Editing a helical minibinder against a DUF4376 protein

The target was a DUF4376 domain-containing protein from Stenotrophomonas.

Target sequence: MSRIALIRDGVVVNVIEADLAFASSLHGYDAAVEAGAAGPGWAYADGLLMPPQTPEPVLSLEKLKQQLRERTTALRWERETGGITVGGVRVLTGIEDQNRIATALIGAPATVDFKADSGWVRLTLSELQTIAAAITAHVQRCFSAERAHHEAIDALETPEAALAYDALSNWP

Starting binder: GLSKDELEAIFQILQSLIAEQMKKLAEVEKSGGDEEEKEKIQRILSITLAAAMILANKMYRRQ

Modelled complex:
């Protein structure tokens, strides 16, 4: 007779005094092994019994909210600068791309050579204005989405709700 | 300096002006309006669009 650990889902759920053959015949367990010093709550993996680890500290609701606000601000940046499609053409929306468009608009040229994601195209001023309007509308939508996320995050009342919060949804 | 909320409000106003100017431009083009009036509206629209893009840059403190 020896101490036998009964295993379910990677955890020692019971320790009994038995021979191993009897313990191995019991239903409802994934394994039965010599327990040694182990007791209920110990982990079982790769043929080894390991003492329970100290759980990681639970972050406060306020710290979780701060992490979510930072994440949604980062997502807004990624969506704002990630390009948009205008009339079937993929248009770059990075800072340098926006500055080039702003400079061209100030000059008010009859045409402008424009660098789209797919290469160079010649645009009329009216076509450039359409692209610029689409970019500024996209930026506004990204801002509005970030604000909506931050307001929703601020309204969270429990750590469980914060951990379940879907920061990836509702982006333009 | 202006707060992020104040900058966002200004940006919203610029978006409204852009929409108004694009509507005016479309109406002048549709009615076969004066080329001089069309060019004036296009110049104002270009300046307004450029201002909105510059403001967006400042709002995010970009590199």

All structures and outcomes here were computed by a structural model, so they are plausible predictions that have not been checked by measurement.

The first design made three edits in the binder's first helix: Asp5→Glu, Glu8→Phe and Gln12→Glu. Asp5 had no steady contact, Glu8 lay against the target's Phe143 and formed a salt bridge with its Arg147, and Gln12 hydrogen-bonded to its Gln140. (Throughout, residues numbered above 63 are the target's and the rest are the binder's.) Predicted affinity increased, and this became the template for further edits. Phe8 kept the Phe143 contact, Glu12 only grazed Gln140 and Ser144, and Glu5 stayed free. Aromatic packing may have outweighed the lost polar bonds, though no edit was tested alone.

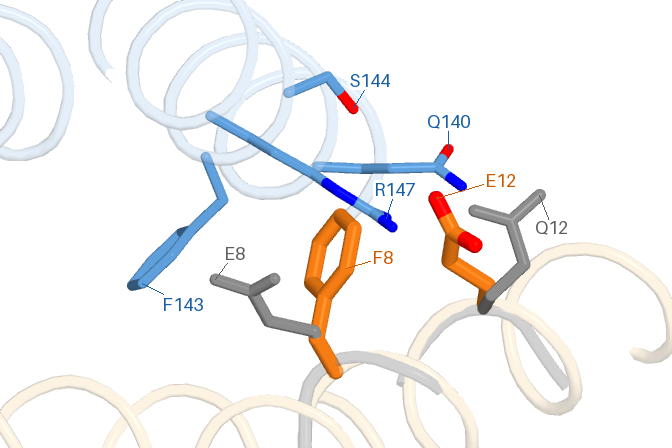
Glu8→Phe and Gln12→Glu near Gln140, Phe143 and Arg147, with old side chains gray, new ones orange and target residues blue. Only one of the repeated predictions is pictured each time, with dashes for its possible hydrogen bonds; the text counts only contacts that most of the models share.

Next came Gln42→Ser and Met53→Phe in the second helix. Gln42 had a backbone hydrogen bond to Gln129, and Met53 sat among Gln98, Ile101, Ala102 and Ile135. The modelled interaction got stronger, and both edits joined the template. Ser42 added a second bond to Gln129, while Phe53 also reached Leu105, Ala132 and Thr136, probably filling this largely hydrophobic pocket more completely. Either edit could have contributed.

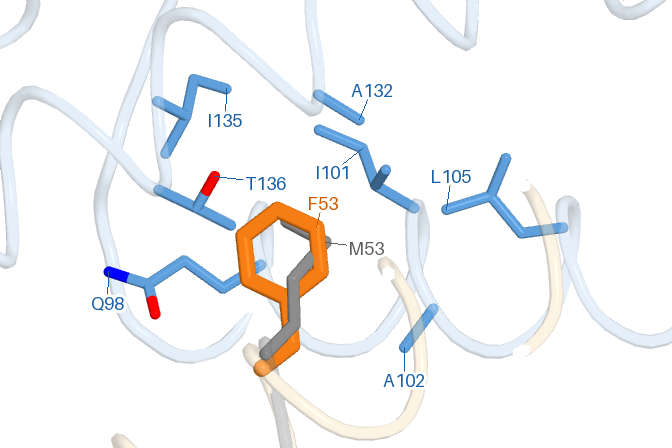
Met53→Phe among the target's Gln98, Ile101, Leu105 and Ile135.

Phe11→Leu, Ser46→Thr and Phe53→Ile followed. Phe11 had rested on Thr136, Val139 and Gln140, Ser46 had touched Leu105 and bonded to Gln129, and Phe53 had occupied the pocket. This design was predicted to bind far more weakly. Thr46 kept serine's contacts, but Leu11 held only Gln140, and Ile53 lost Leu105, Ala132 and Ile135. The smaller side chains apparently could not span what the rings had covered.

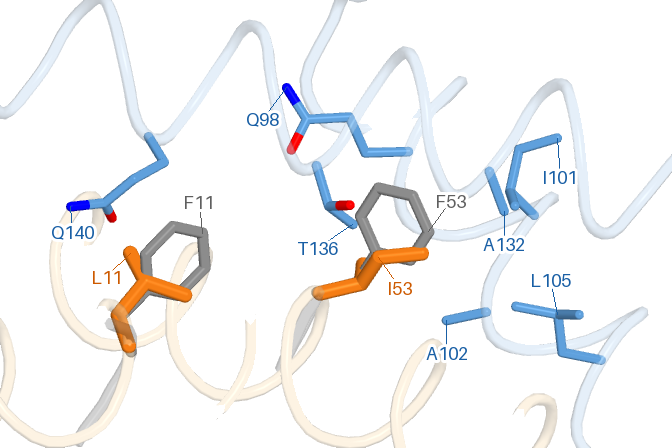
Phe53→Ile and Phe11→Leu with the target's Ile101, Ala102, Thr136 and Gln140.

Another design combined Phe11→Tyr, Leu49→Val and Met59→Ile. Phe11 had covered the Val139 patch, Leu49 had touched Leu105, Gln129, Ala132 and Ala133, and Met59 had met Phe143. Predicted affinity decreased. Tyr11 bonded to the Thr136 backbone, but Val49 lost Gln129 and Ala133, and Ile59 had no steady partner. The shorter reach of these branched residues may have cost more than the new bond supplied.

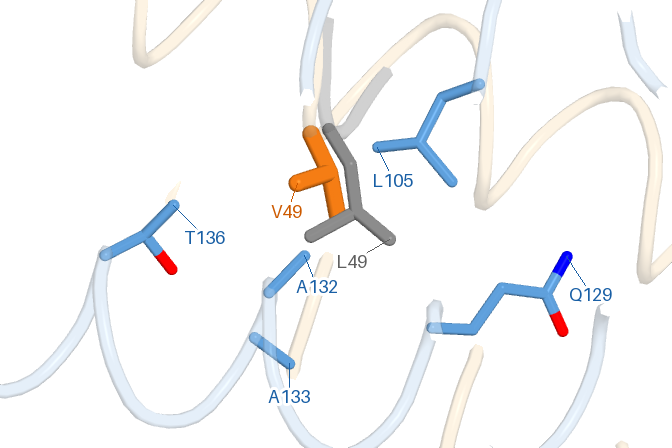
Leu49→Val beside the target's Leu105, Gln129, Ala132 and Ala133.

Lys40→Arg and Ala56→His changed a lysine with no steady contact and an alanine that just brushed Gln98 and Val139. The pair was predicted to impair binding. Arg40 remained free, while His56 bonded to Glu80 and Gln98 and pressed against Val139; elsewhere, Phe8 lost Ser144. The contacts did not readily explain the result, although burying polar groups can cost more than their hydrogen bonds return.

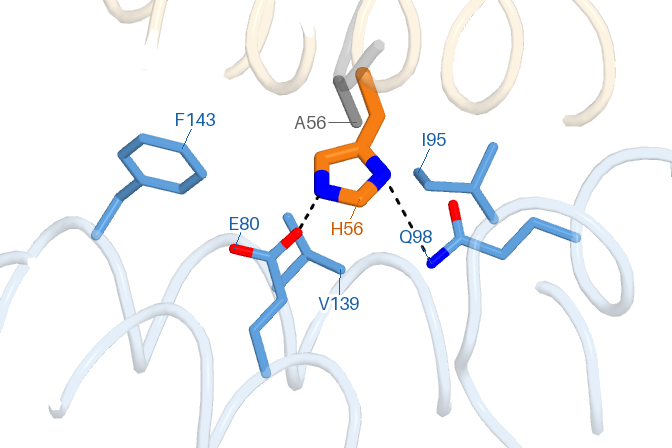
Ala56→His near the target's Glu80, Gln98 and Val139.

Met22→Leu, at a first-helix residue touching Ala133, was paired with Phe53→Ile in the pocket. The modelled interaction got weaker. Leu22 made no lasting contact, and Ile53 retained only Gln98, Ile101 and Ala102, suggesting that both fell short of the target helix carrying Ala132 and Ala133.

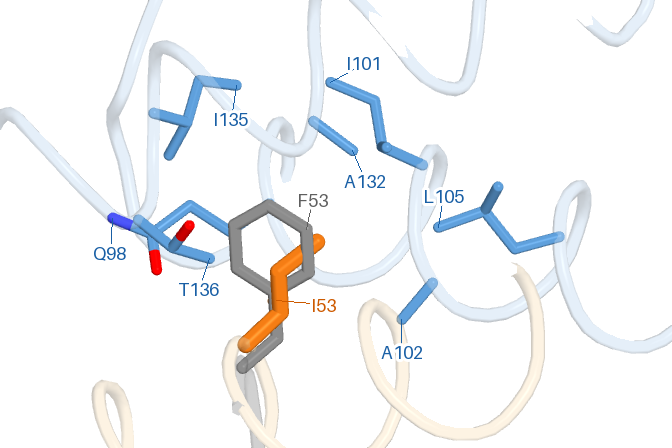
Phe53→Ile among the target's Gln98, Ile101, Ala132 and Ile135.

Ser42→Val alone replaced the serine that bonded twice to Gln129. Predicted affinity decreased. Val42 kept the backbone bond and gained contact with Leu125, but had no hydroxyl for the second bond. That polar link seemed worth more than the added hydrophobic contact.

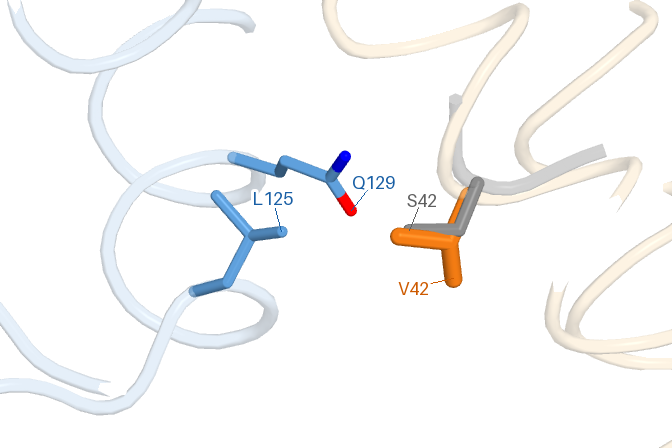
Ser42→Val beside the target's Leu125 and Gln129.

Ala50→Ile enlarged a second-helix residue lying against Ala102 and Ile106. The design was predicted to bind more tightly and became the template. Ile50 met Leu105 and Ile106, while Ser46 gave up Leu105 and the terminal Gln63 picked up Trp77. Isoleucine probably covered the two aliphatic target residues better than a methyl group could.

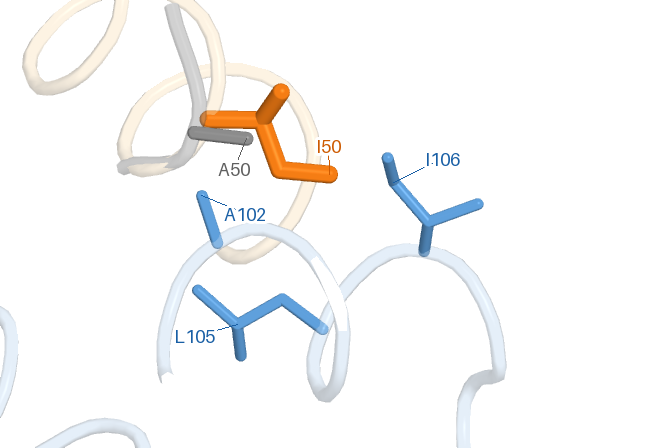
Ala50→Ile with the target's Ala102, Leu105 and Ile106.

Phe8→Ile, Ser42→Gln and Leu49→Tyr came next. In the template, Phe8 touched Gln140, Phe143, Ser144 and Arg147, Ser42 bonded to Gln129, and Leu49 nestled by Leu105, Ala132 and Ala133. Predicted affinity decreased sharply. The binder could not be placed reliably, so there were no new contacts to interpret. Crowding by Tyr49 was one possible cause.

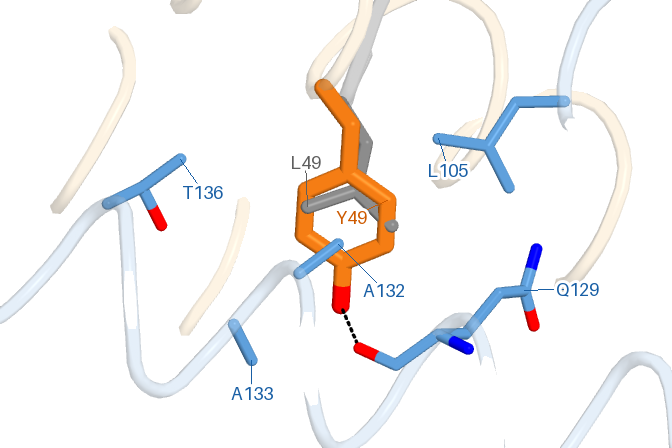
Leu49→Tyr with the target's Leu105, Gln129, Ala132 and Ala133.

Phe8→Tyr, Phe11→Met and Gln63→Met altered the rings over Phe143 and Val139 and the tail resting on Trp77. Together they were predicted to impair binding. Tyr8 kept just Phe143 and Arg147, Met11 kept just Gln140, and Met63 shifted to Phe143. The binder's Lys4 also lost its salt bridge to Glu146. Looser packing along the first helix was a likely contributor.

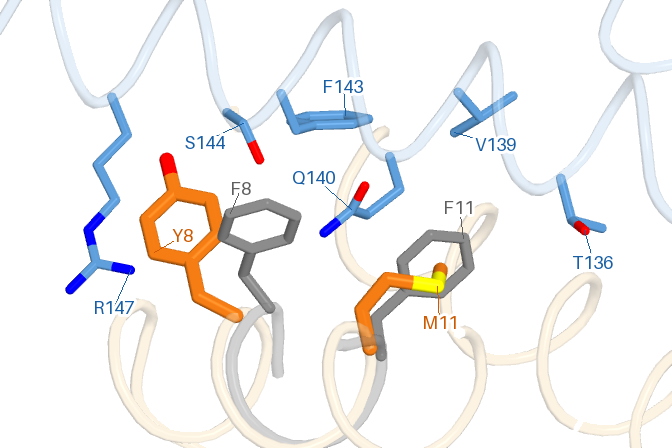
Phe8→Tyr and Phe11→Met along the target's Val139, Gln140, Phe143 and Arg147.

Phe8→Thr, Phe11→Tyr and Phe53→Tyr changed those same two rings plus the one in the pocket. The modelled interaction got much weaker. Thr8 hardly reached Arg147, and Tyr11 bonded to the Thr136 backbone but lost Val139. Tyr53 bonded to Asn99 and left Ile101, Ala132, Ile135 and Thr136, as though its hydroxyl had drawn the ring out of the hydrophobic pocket.

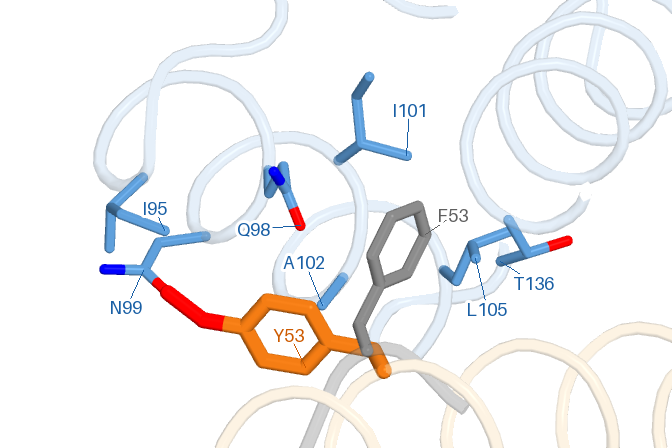
Phe53→Tyr near the target's Gln98, Asn99 and Ala102.

Gln15→Val accompanied Phe53→Met at the pocket. Gln15, in the first helix, had lain against Thr136 and Gln140, bonding to Thr136 and the Ala137 backbone. The design was predicted to bind more weakly. Val15 preserved the packing but neither bond, and Met53 lost Ile135 and Thr136. Either loss might have mattered.

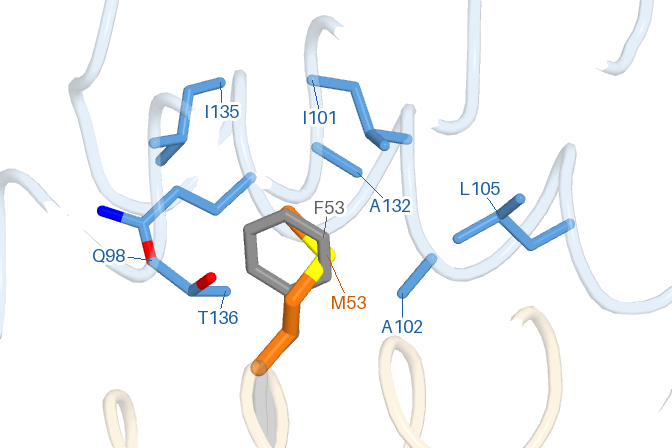
Phe53→Met among the target's Ile101, Ala132, Ile135 and Thr136.

Gln15→Leu, Tyr60→Val and Gln63→Ala were then combined. Gln15 had bonded to Thr136 and Ala137, Tyr60 had touched Trp77 and Ile95, and Gln63 had also met Trp77. A large decrease in predicted affinity followed. Leu15 made no hydrogen bonds, Val60 exchanged Ile95 for Phe143, and Ala63 only skimmed Arg76. The missing bonds and reduced bulk around Trp77 could both have played a part.

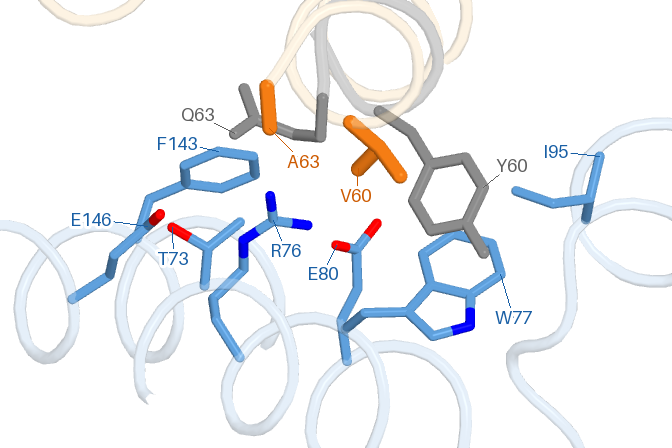
Tyr60→Val and Gln63→Ala near the target's Arg76, Trp77, Ile95 and Phe143.

Phe11→Leu and Phe53→Ile returned as a pair, replacing the rings on the Val139 patch and in the pocket. The modelled interaction got far weaker. Leu11 touched only Gln140, and Ile53 only Gln98 and Ala102. With Ser46 unchanged this time, the result pointed more directly to lost ring packing.

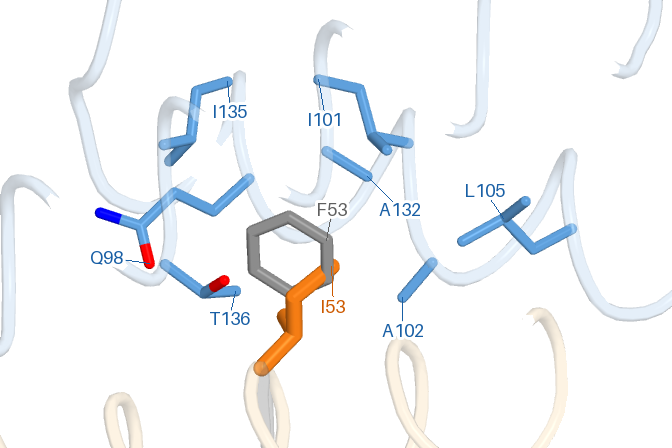
Phe53→Ile with the target's Gln98, Ile101, Ala102 and Ile135.

Phe11→Ser by itself replaced the ring lying across Thr136, Val139 and Gln140. It was predicted to impair binding. Ser11 scarcely reached Gln140, and Lys4 lost Phe143 and Glu146, so the ring probably helped seat the first helix as well as covering its own patch.

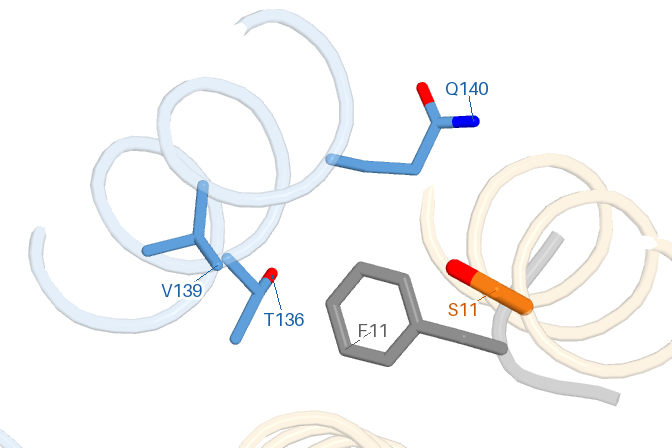
Phe11→Ser beside the target's Thr136, Val139 and Gln140.

Phe53→Met alone restored the starting residue where phenylalanine had touched Gln98, Ile101, Ala102, Ala132, Ile135 and Thr136. Predicted affinity decreased. Met53 kept Gln98, Ile101 and Ala102 only, suggesting that the broad, rigid ring was valuable because it bridged two target helices.

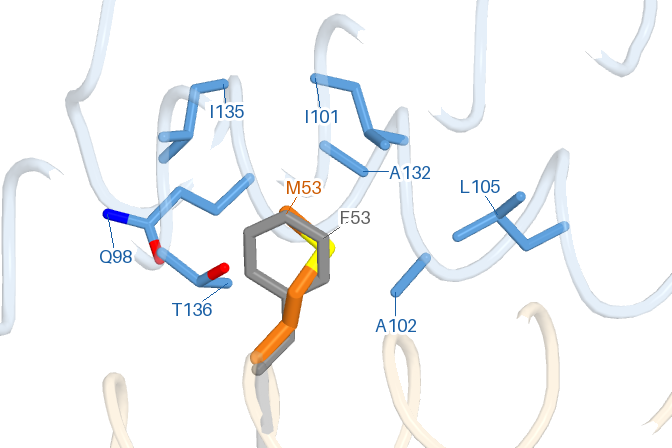
Phe53→Met with the target's Gln98, Ile101, Ala132 and Ile135.

Gln15→Lys and Phe53→Tyr changed the glutamine bonded to Thr136 and Ala137 along with the pocket ring. This design was predicted to bind much more weakly. Lys15 lost those bonds and sat near the positively charged Arg141. Tyr53 kept most pocket contacts and bonded to the Ala132 backbone. Charge repulsion, the cost of burying a hydroxyl, or both may have been responsible.

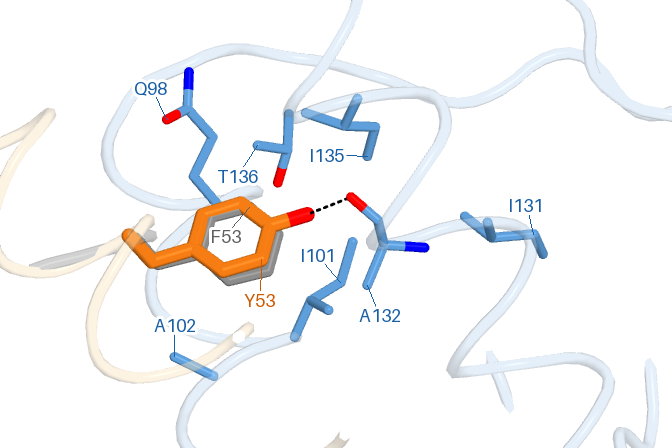
Phe53→Tyr among the target's Ile101, Ala132 and Ile135.

The best design overall carried Asp5→Glu, Glu8→Phe, Gln12→Glu, Gln42→Ser, Ala50→Ile and Met53→Phe. It had a confidently modelled interface and was predicted to bind far more tightly than the starting binder.

Final binder: GLSKEELFAIFEILQSLIAEQMKKLAEVEKSGGDEEEKEKISRILSITLIAAFILANKMYRRQ

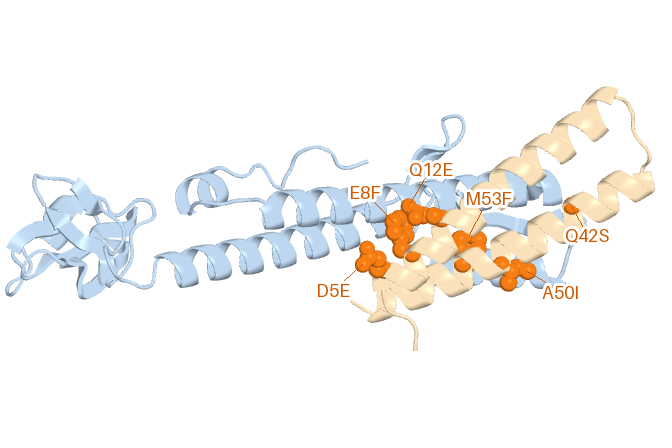
The final complex, with the target pale blue, the binder pale orange and side chains differing from the start as orange spheres.

For this target, the predictions favored a hydrophobic binder face built around Phe53 in the pocket between Ile101 and Ile135, Phe11 over Thr136, Val139 and Gln140, and Ile50 against Leu105 and Ile106, with Ser42 hydrogen-bonding to Gln129. Single edits supported each of these. Combined edits gave less direct support to Phe8 on Phe143, Leu49 beside Ala132, a neutral hydrogen-bonding Gln15, and Tyr60 on Trp77.

The predictions argued against smaller or non-aromatic side chains at 11 and 53, and against trading the hydroxyl at 42 for a hydrophobic group. More tentatively, they disfavored tyrosine in place of the interface phenylalanines or Leu49, histidine at 56, and a positive charge at 15 near the target's Arg141.